# Mutating a minibinder against purine nucleoside phosphorylase

Target, from Segniliparus purine nucleoside phosphorylase: MSVAAGAAGDGRSLVADKTGVPESRFVWLGQIHSAAVAVVDELWPASDGPITIPQTDGVVTNLPGVVLAVLTADCVPVLARDAHAGVIGAAHAGRRGAQGGIARGLVAAMAGLGADPSRIEVSLGPCASGARYEVPAQMRDEVEAALPGSACVTETGAAGLDLRSGLARQLRDCGVRSVESSEVCTIGESSHFSHRRGDWERFATLIWMADGPSD

Starting minibinder, 70 residues: MSYEEYRRRIEELMAENGGAVSIRQLFAHFGEDNMTEEDAEAIYRFLRERYGERYAQMKLRRFRRVLRRR

The predicted pose of the binder on its target:
Amino acid sequence: MSVAAGAAGDGRSLVADKTGVPESRFVWLGQIHSAAVAVVDELWPASDGPITIPQTDGVVTNLPGVVLAVLTADCVPVLARDAHAGVIGAAHAGRRGAQGGIARGLVAAMAGLGADPSRIEVSLGPCASGARYEVPAQMRDEVEAALPGSACVTETGAAGLDLRSGLARQLRDCGVRSVESSEVCTIGESSHFSHRRGDWERFATLIWMADGPSD
Amino acid sequence: MSYEEYRRRIEELMAENGGAVSIRQLFAHFGEDNMTEEDAEAIYRFLRERYGERYAQMKLRRFRRVLRRR
Repeated sequence: MSVAAGAAGDGRSLVADKTGVPESRFVWLGQIHSAAVAVVDELWPASDGPITIPQTDGVVTNLPGVVLAVLTADCVPVLARDAHAGVIGAAHAGRRGAQGGIARGLVAAMAGLGADPSRIEVSLGPCASGARYEVPAQMRDEVEAALPGSACVTETGAAGLDLRSGLARQLRDCGVRSVESSEVCTIGESSHFSHRRGDWERFATLIWMADGPSD
Repeated sequence: MSYEEYRRRIEELMAENGGAVSIRQLFAHFGEDNMTEEDAEAIYRFLRERYGERYAQMKLRRFRRVLRRR
């Protein structure tokens, strides 16, 4: 299983070059902050180039050599794998998507391809942290009701949301035993793009399985 | 059955399965041995409208193989 991350602003070709996988095997998403997940379980002709799946924030595949890509700049990049079953997933989890159950949906979609939640390993990447992600108190309470574990108090004493904490709990409730969370806050790190700071740029976070055993 | 009814049933299946659907879940829902050409066409239309032509074409190859085996 391979992962990579990098700035997406200069072009998808440059992102693809980092992987050694042809651009024609990339799956991109038309992210809309939903909980929608798609399944890629059939290859497409290489001459058609990469695919972008509209109105979708998560995707799973059982196909080696297919790269799943998500774009973020404060929302949580979620990567998931079951190496035994040969299933991977990726999701863009913002507040609305996380509240809507995108992590539960990602795990369910992986299970539909033969993954076992108890074998799934999840990585939650850099995002707006609970220390810095201030929201109105009513919004915090509404999100906490749908995503238990997400409510927090920011470093300034205001109502906040820790989406990584809420997502990790939702994943554990689905039977996922291995969840690794980044400590990086994109708002507080000048080396990371942040929508809340006003950046237009995004990071691409990638996951793929290499084609078969190396010979 | 109207297309609106097909759409509703597929959306219900997706909601039960995390907002996504695999080809195997579609076969289980519509009955592998009983899937009609009308069923397949409705599913293709739904996938095209929801996920775009390229995604629907990917899934269509799977359905055509199943239908030809009848």

The site centered on the target's largely nonpolar strand residues V37 to V40, I51 and I53. Between them ran a loop carrying W44 and the acidic D41, E42 and D48. The binder faced this surface mainly with helices 3 and 4 and the loop after helix 1.

All structures and effects described here are computed predictions, unverified by experiment. Every mutation was in the binder, and each variant was compared with the best design so far.

## 1. N17R and R50K

Due to N17R and R50K, the predicted interaction was undermined. Binder N17, in helix 1, had grazed target A108 and A109, while R50, in helix 3, had hydrogen-bonded to the backbone of target Q55. The shorter lysine may have missed that bond, but the variant could not be placed reliably, and either mutation could have been responsible.

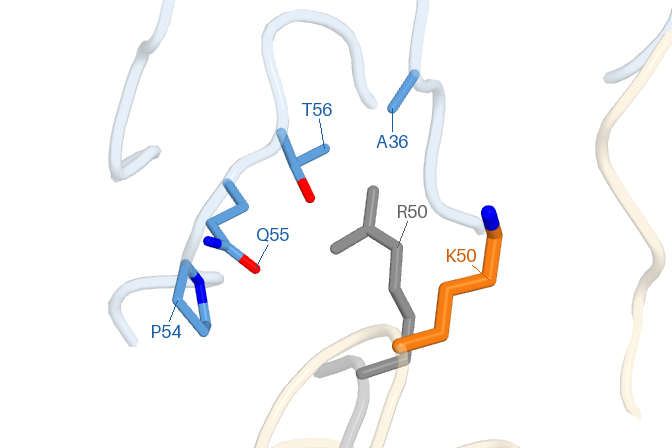
R50K near target A36, P54, Q55 and T56, with the old side chain gray, the new one orange and target residues blue. Each close-up shows one of several predicted models, with close polar atoms joined by dashes; the text goes by what most predictions agree on, which may be fewer bonds.

## 2. N17E and K59E

The modelled interaction between the target and the N17E/K59E variant suffered greatly. Binder K59, in helix 4, had formed a salt bridge with target D41 and a hydrogen bond to the backbone of target V39. No dependable pose emerged, though an acidic site could plausibly repel added glutamates.

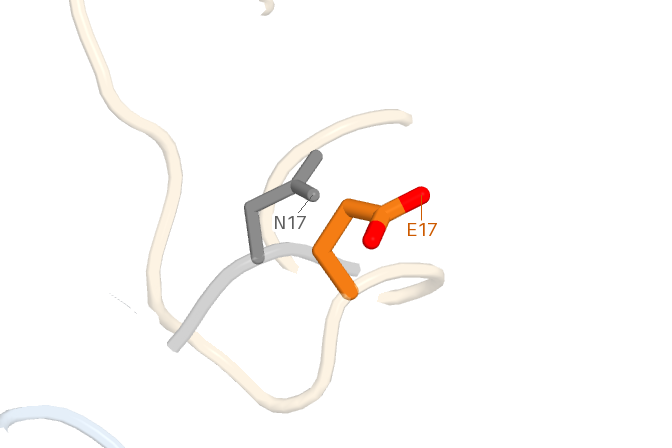
N17E, with the variant laid onto the earlier design's pose.

## 3. S22Y and Y55W

S22Y with Y55W was predicted to be highly unfavorable for binding. Binder Y55, in helix 4, had rested against target V39 and I53 and hydrogen-bonded to the V39 backbone. Binder loop residue S22 had lightly touched the target around D41. Both replacements added bulk and tryptophan lacks tyrosine's hydroxyl, suggesting crowding or a lost bond, although the new pose was uncertain.

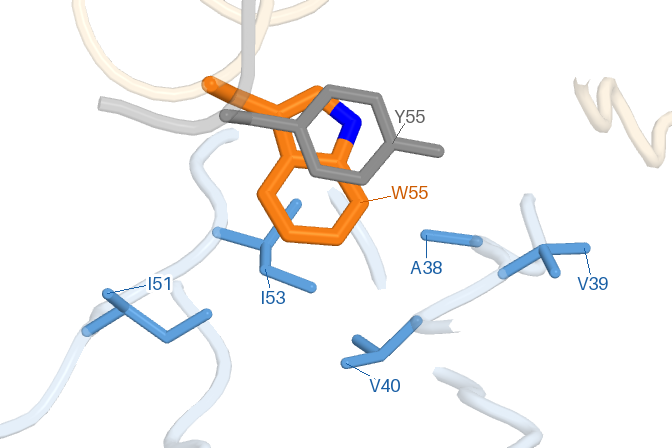
Y55W beside target V39, I51 and I53.

## 4. M58L

Due to M58L, the computed interaction was weakened. Binder M58, in helix 4, had lain against target V40 and E42. Branched leucine is less adaptable than methionine and may have fitted poorly among these particular neighbors, but there was no trustworthy pose to show it.

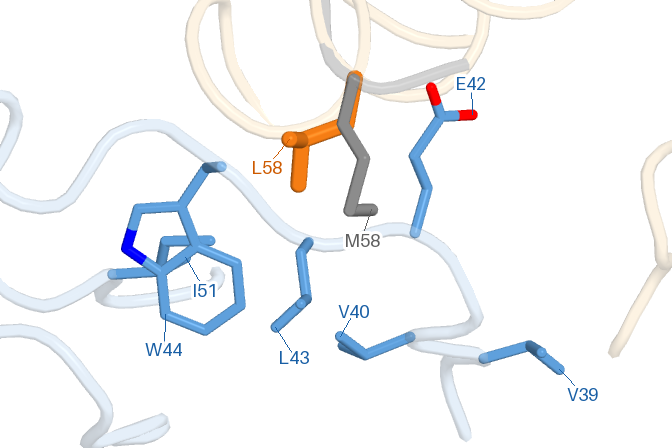
M58L near target V40, E42, W44 and I51.

## 5. S22N and R65N

The predicted interaction between the target and the S22N/R65N variant suffered. Binder S22 had only skimmed target V39, D41, G112 and L113, and R65, in helix 4, had just reached target E42. These faint contacts did not explain the decline, and the variant's placement was unresolved.

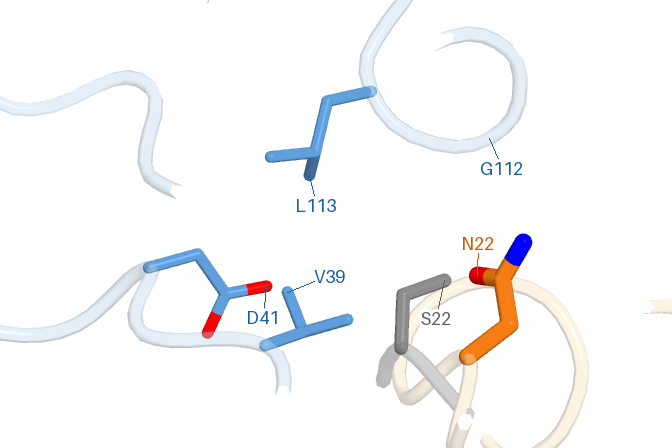
S22N near target V39, D41, G112 and L113.

## 6. A20V and R54W

A20V with R54W was strongly unfavorable for modelled binding. Binder loop residue A20 had sat against target V37, while R54, in helix 4, had hydrogen-bonded to the backbone of target D48, G49 and P50. Tryptophan cannot reproduce that network, and valine may have crowded the strand. Without a credible pose, both remained conjectures.

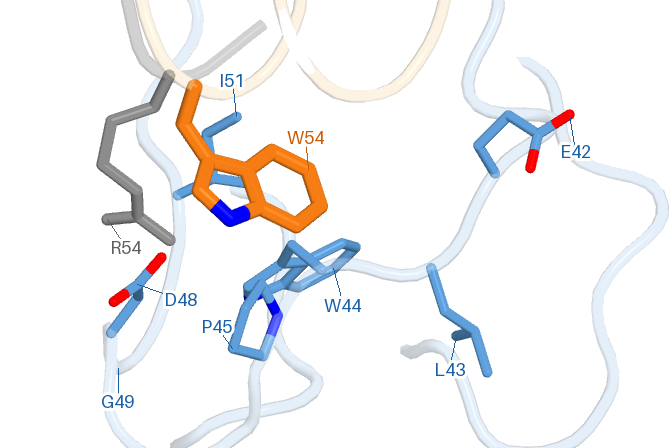
R54W near target W44, D48, G49 and I51, with the variant laid onto the earlier design's pose.

## 7. Y51I and R62K

Due to Y51I and R62K, the predicted interaction was severely undermined. Binder Y51, in helix 3, had covered target A38 and I53, and R62, in helix 4, had formed a salt bridge with target E42. Losing the broad ring or shortening the basic side chain could have mattered, but no clear pose was found. The starting design remained the best so far.

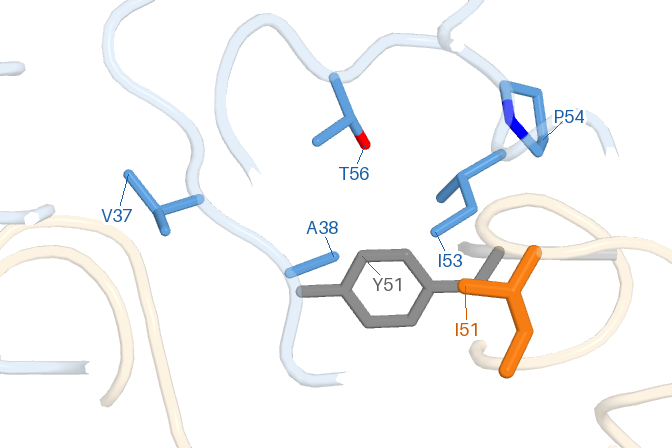
Y51I beside target V37, A38 and I53.

## 8. R54K

The computed interaction between the target and the R54K variant benefited greatly. Lysine kept the hydrogen bonds to the backbone of target D48 and P50 and the contact with I51, but gave up the bond to G49 and the packing against D48. Meanwhile, binder R61 gained a salt bridge with target D48, perhaps because the slimmer lysine left that acid more accessible. R54K was carried forward.

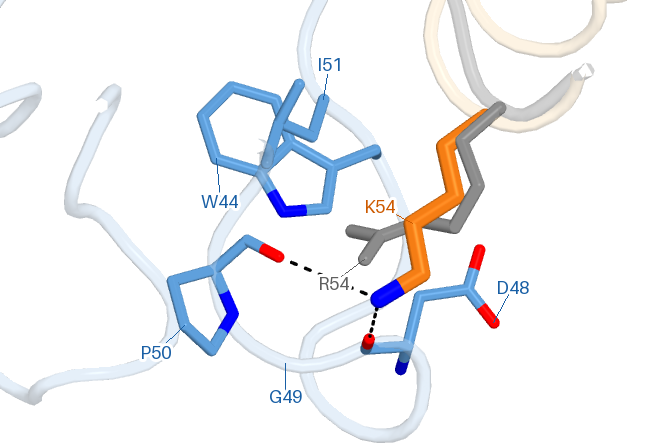
R54K beside target D48, G49, P50 and I51.

## 9. M58L and K59F

M58L with K59F was predicted to be highly favorable for binding. Binder position 58 moved from target V40 and E42 to W44 and I51, a nonpolar surface suited to leucine. Binder F59 lost lysine's bonds to target V39 and D41 and made no lasting contact. Target D41 instead hydrogen-bonded to binder S22 and the R24 backbone, while losing its packing with binder I23. Binder S22 also settled against target V39.

Removing the lysine may have freed target D41 for new partners. Since M58L alone had hurt the starting design, context appeared to matter, and neither mutation could take sole credit. Both were kept.

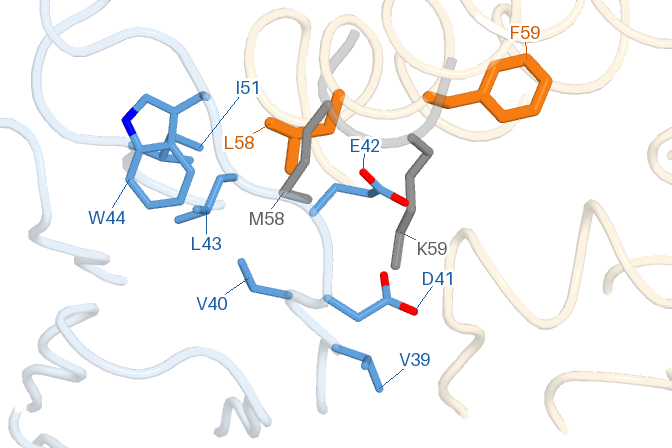
M58L and K59F near target V39, D41, W44 and I51.

## 10. I23F and L58M

With I23F and L58M, the modelled interaction was essentially undisturbed. Binder F23, in helix 2, kept its backbone bond to target D41 and leaned on D41 as well as E42. Binder M58 retained target W44 but exchanged I51 for E42. Binder S22 lost its bond to target D41, while binder R24 gained one to the backbone of target G112. These changes may have cancelled out, and neither mutation was kept.

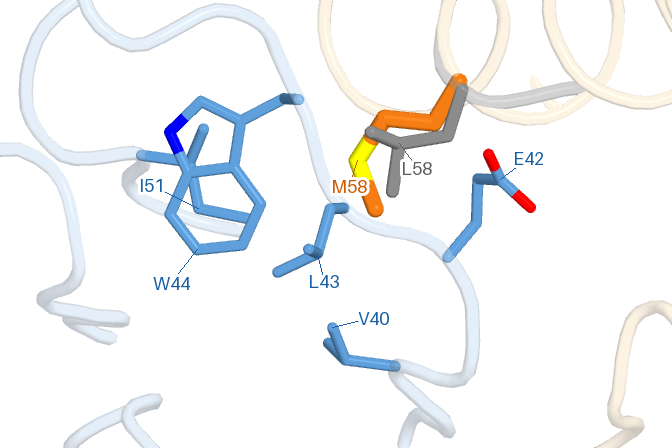
L58M near target E42, W44 and I51.

## 11. I23W and L58I

The predicted interaction between the target and the I23W/L58I variant suffered heavily. Binder W23 spread across target V40, D41 and E42, but the backbones of binder residues 23 and 24 lost their bonds to D41. Binder I58 touched target E42 and W44 without reaching I51. The bulky tryptophan may have pushed the start of helix 2 out of position, though its effect was not isolated.

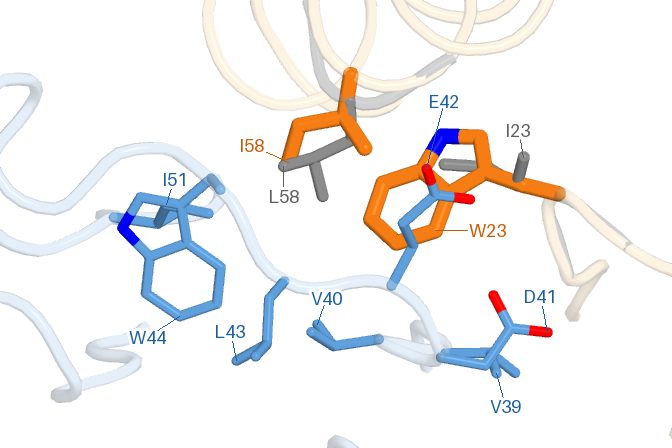
L58I and I23W near target V40, D41, E42 and W44.

## 12. S22A and R65M

S22A with R65M was very unfavorable for computed binding. In the best design so far, binder S22 contacted target V39 and hydrogen-bonded to D41, and binder R65 formed a salt bridge with target E42. Neither replacement held a steady contact, and the binder adopted a different pose. The hydroxyl, the charge or both had probably helped orient it.

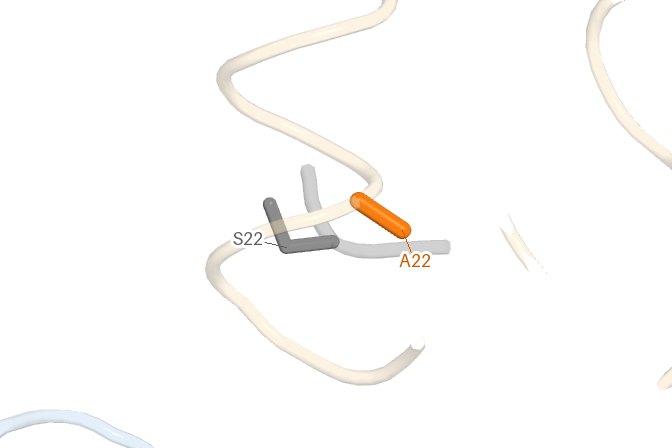
S22A, with the old binder laid onto the new pose.

## 13. Q25P and Y51F

Due to Q25P and Y51F, the predicted interaction was sharply weakened. Lacking a hydroxyl, binder F51 lost the hydrogen bond to the backbone of target V37, and it left A38 while retaining I53. Binder Q25 had only brushed target G112, but proline may have distorted helix 2. The pose shifted, and binder S22 and I23 lost their bonds to target D41. New bonds from binder V21 and R24 apparently did not compensate.

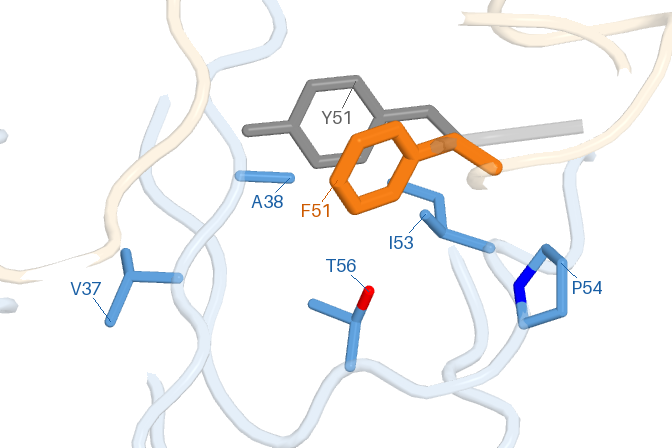
Y51F beside target V37, A38 and I53.

## 14. A20M and K54T

The modelled interaction between the target and the A20M/K54T variant suffered badly. Binder A20 had nestled against target V37 and A38, and binder K54 had reached the backbone of target D48 and P50. Methionine may have been too large or threonine too short, but the pose was too uncertain to tell.

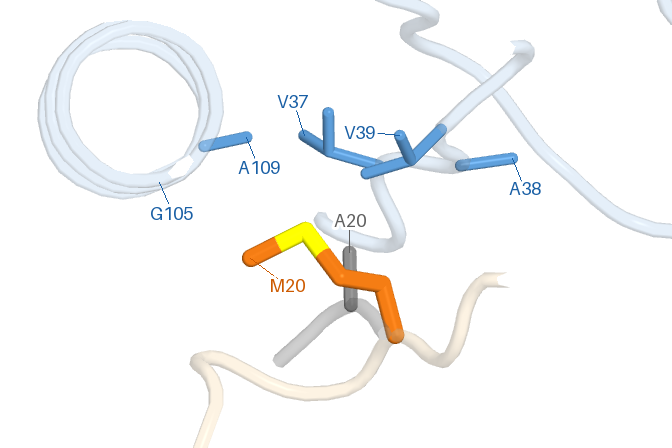
A20M near target V37, A38 and A109.

## 15. R24S and K54R

R24S with K54R was favorable for predicted binding. Binder S24 kept its backbone bond to target D41 and added one through its hydroxyl, a good partner for a carboxylate. Binder R54 recovered its bond to the backbone of target G49 and its packing against D48. Target E42 gained contact with binder L58 and lost it with I23.

Because lysine had earlier outperformed arginine at position 54, the serine or the altered surroundings may explain the gain, although no variant separated them. Both mutations were carried forward.

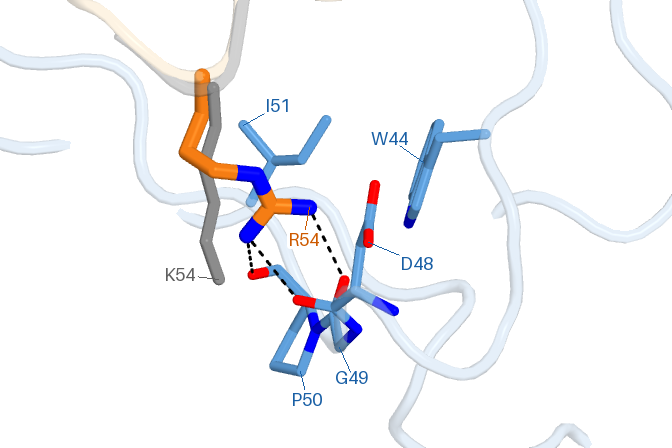
K54R beside target D48, G49, P50 and I51.

## 16. N17Q and G18A

With N17Q and G18A, the computed interaction was largely unchanged. Before and after, both positions merely skirted the target helix spanning G105 to G112, which may explain their tolerance. Binder A20 lost contact with target V37 at no evident net cost. The mutations were not kept.

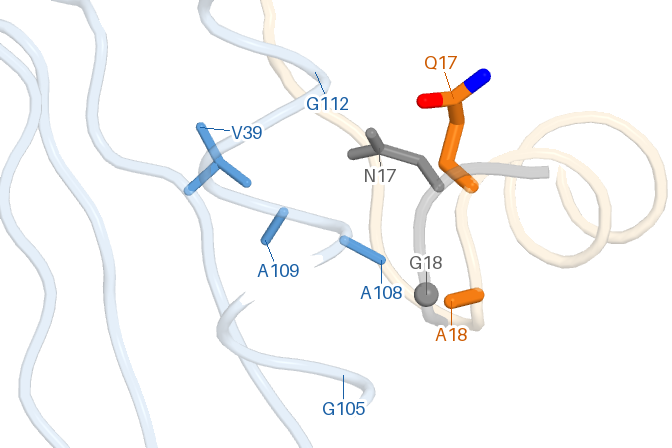
N17Q and G18A near target G105, A108, A109 and G112.

## 17. A20L and R61Y

The predicted interaction between the target and the A20L/R61Y variant suffered greatly. Binder Y61, in helix 4, kept contact with target P45 and added W44, but replaced the salt bridge to D48 with a hydrogen bond. Binder L20 reached target A109 as well as V37, while binder Y51 lost its bond to the V37 backbone. The extra packing seemingly could not offset the polar losses.

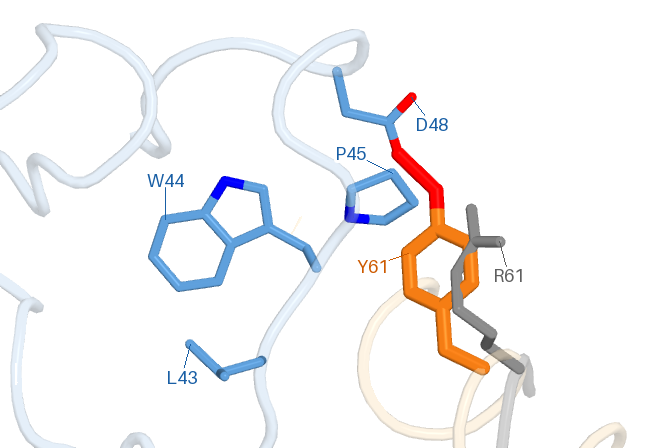
R61Y beside target W44, P45 and D48.

## 18. A20V and S24Y

A20V with S24Y was highly unfavorable for modelled binding. Binder A20 had fitted against target V37, and binder S24 had held target D41 through both backbone and hydroxyl. Larger side chains may have obstructed either close approach, though the variant had no reliable pose.

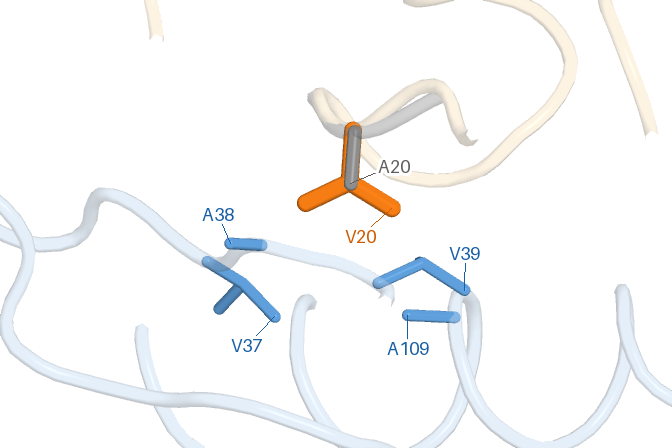
A20V near target V37, A38, V39 and A109, with the variant laid onto the earlier design's pose.

## The final design and what the target favors

Variant 15 was the best overall, with far better predicted binding than the start. It carried R24S, M58L and K59F, position 54 having returned to arginine.

Final sequence: MSYEEYRRRIEELMAENGGAVSISQLFAHFGEDNMTEEDAEAIYRFLRERYGERYAQLFLRRFRRVLRRR

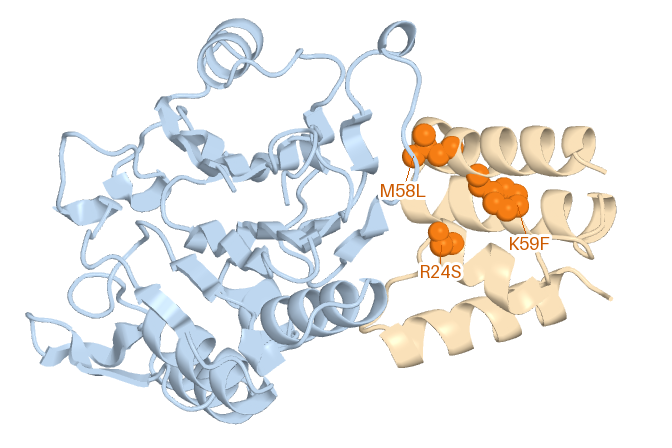
The final complex, with the target pale blue, the binder pale orange and side chains that differ from the start as orange spheres.

Along the target's V37 to V39 strand, the predictions favored binder tyrosines at 51 and 55, combining ring packing with hydrogen bonds to the target backbone, and a small alanine at 20. Binder position 58 suited leucine against target W44 and I51 when accompanied by F59, which itself made no steady contact. Methionine at 58 was tolerated alongside I23F.

At the acidic loop, the predictions favored binder serines at 22 and 24, which joined the backbone of helix 2 in holding target D41. They also favored a long, basic side chain at binder position 54 for the target backbone from D48 to P50, and binder arginines at 61 for target D48 and at 62 and 65 for target E42.

Most mutations came in pairs, so the cautions are tentative. The predictions argued against bulk at binder positions 20 and 22, tryptophan at 23, tyrosine at 24, proline in helix 2, added acids facing the site, and trading hydrogen bonds or salt bridges for extra packing.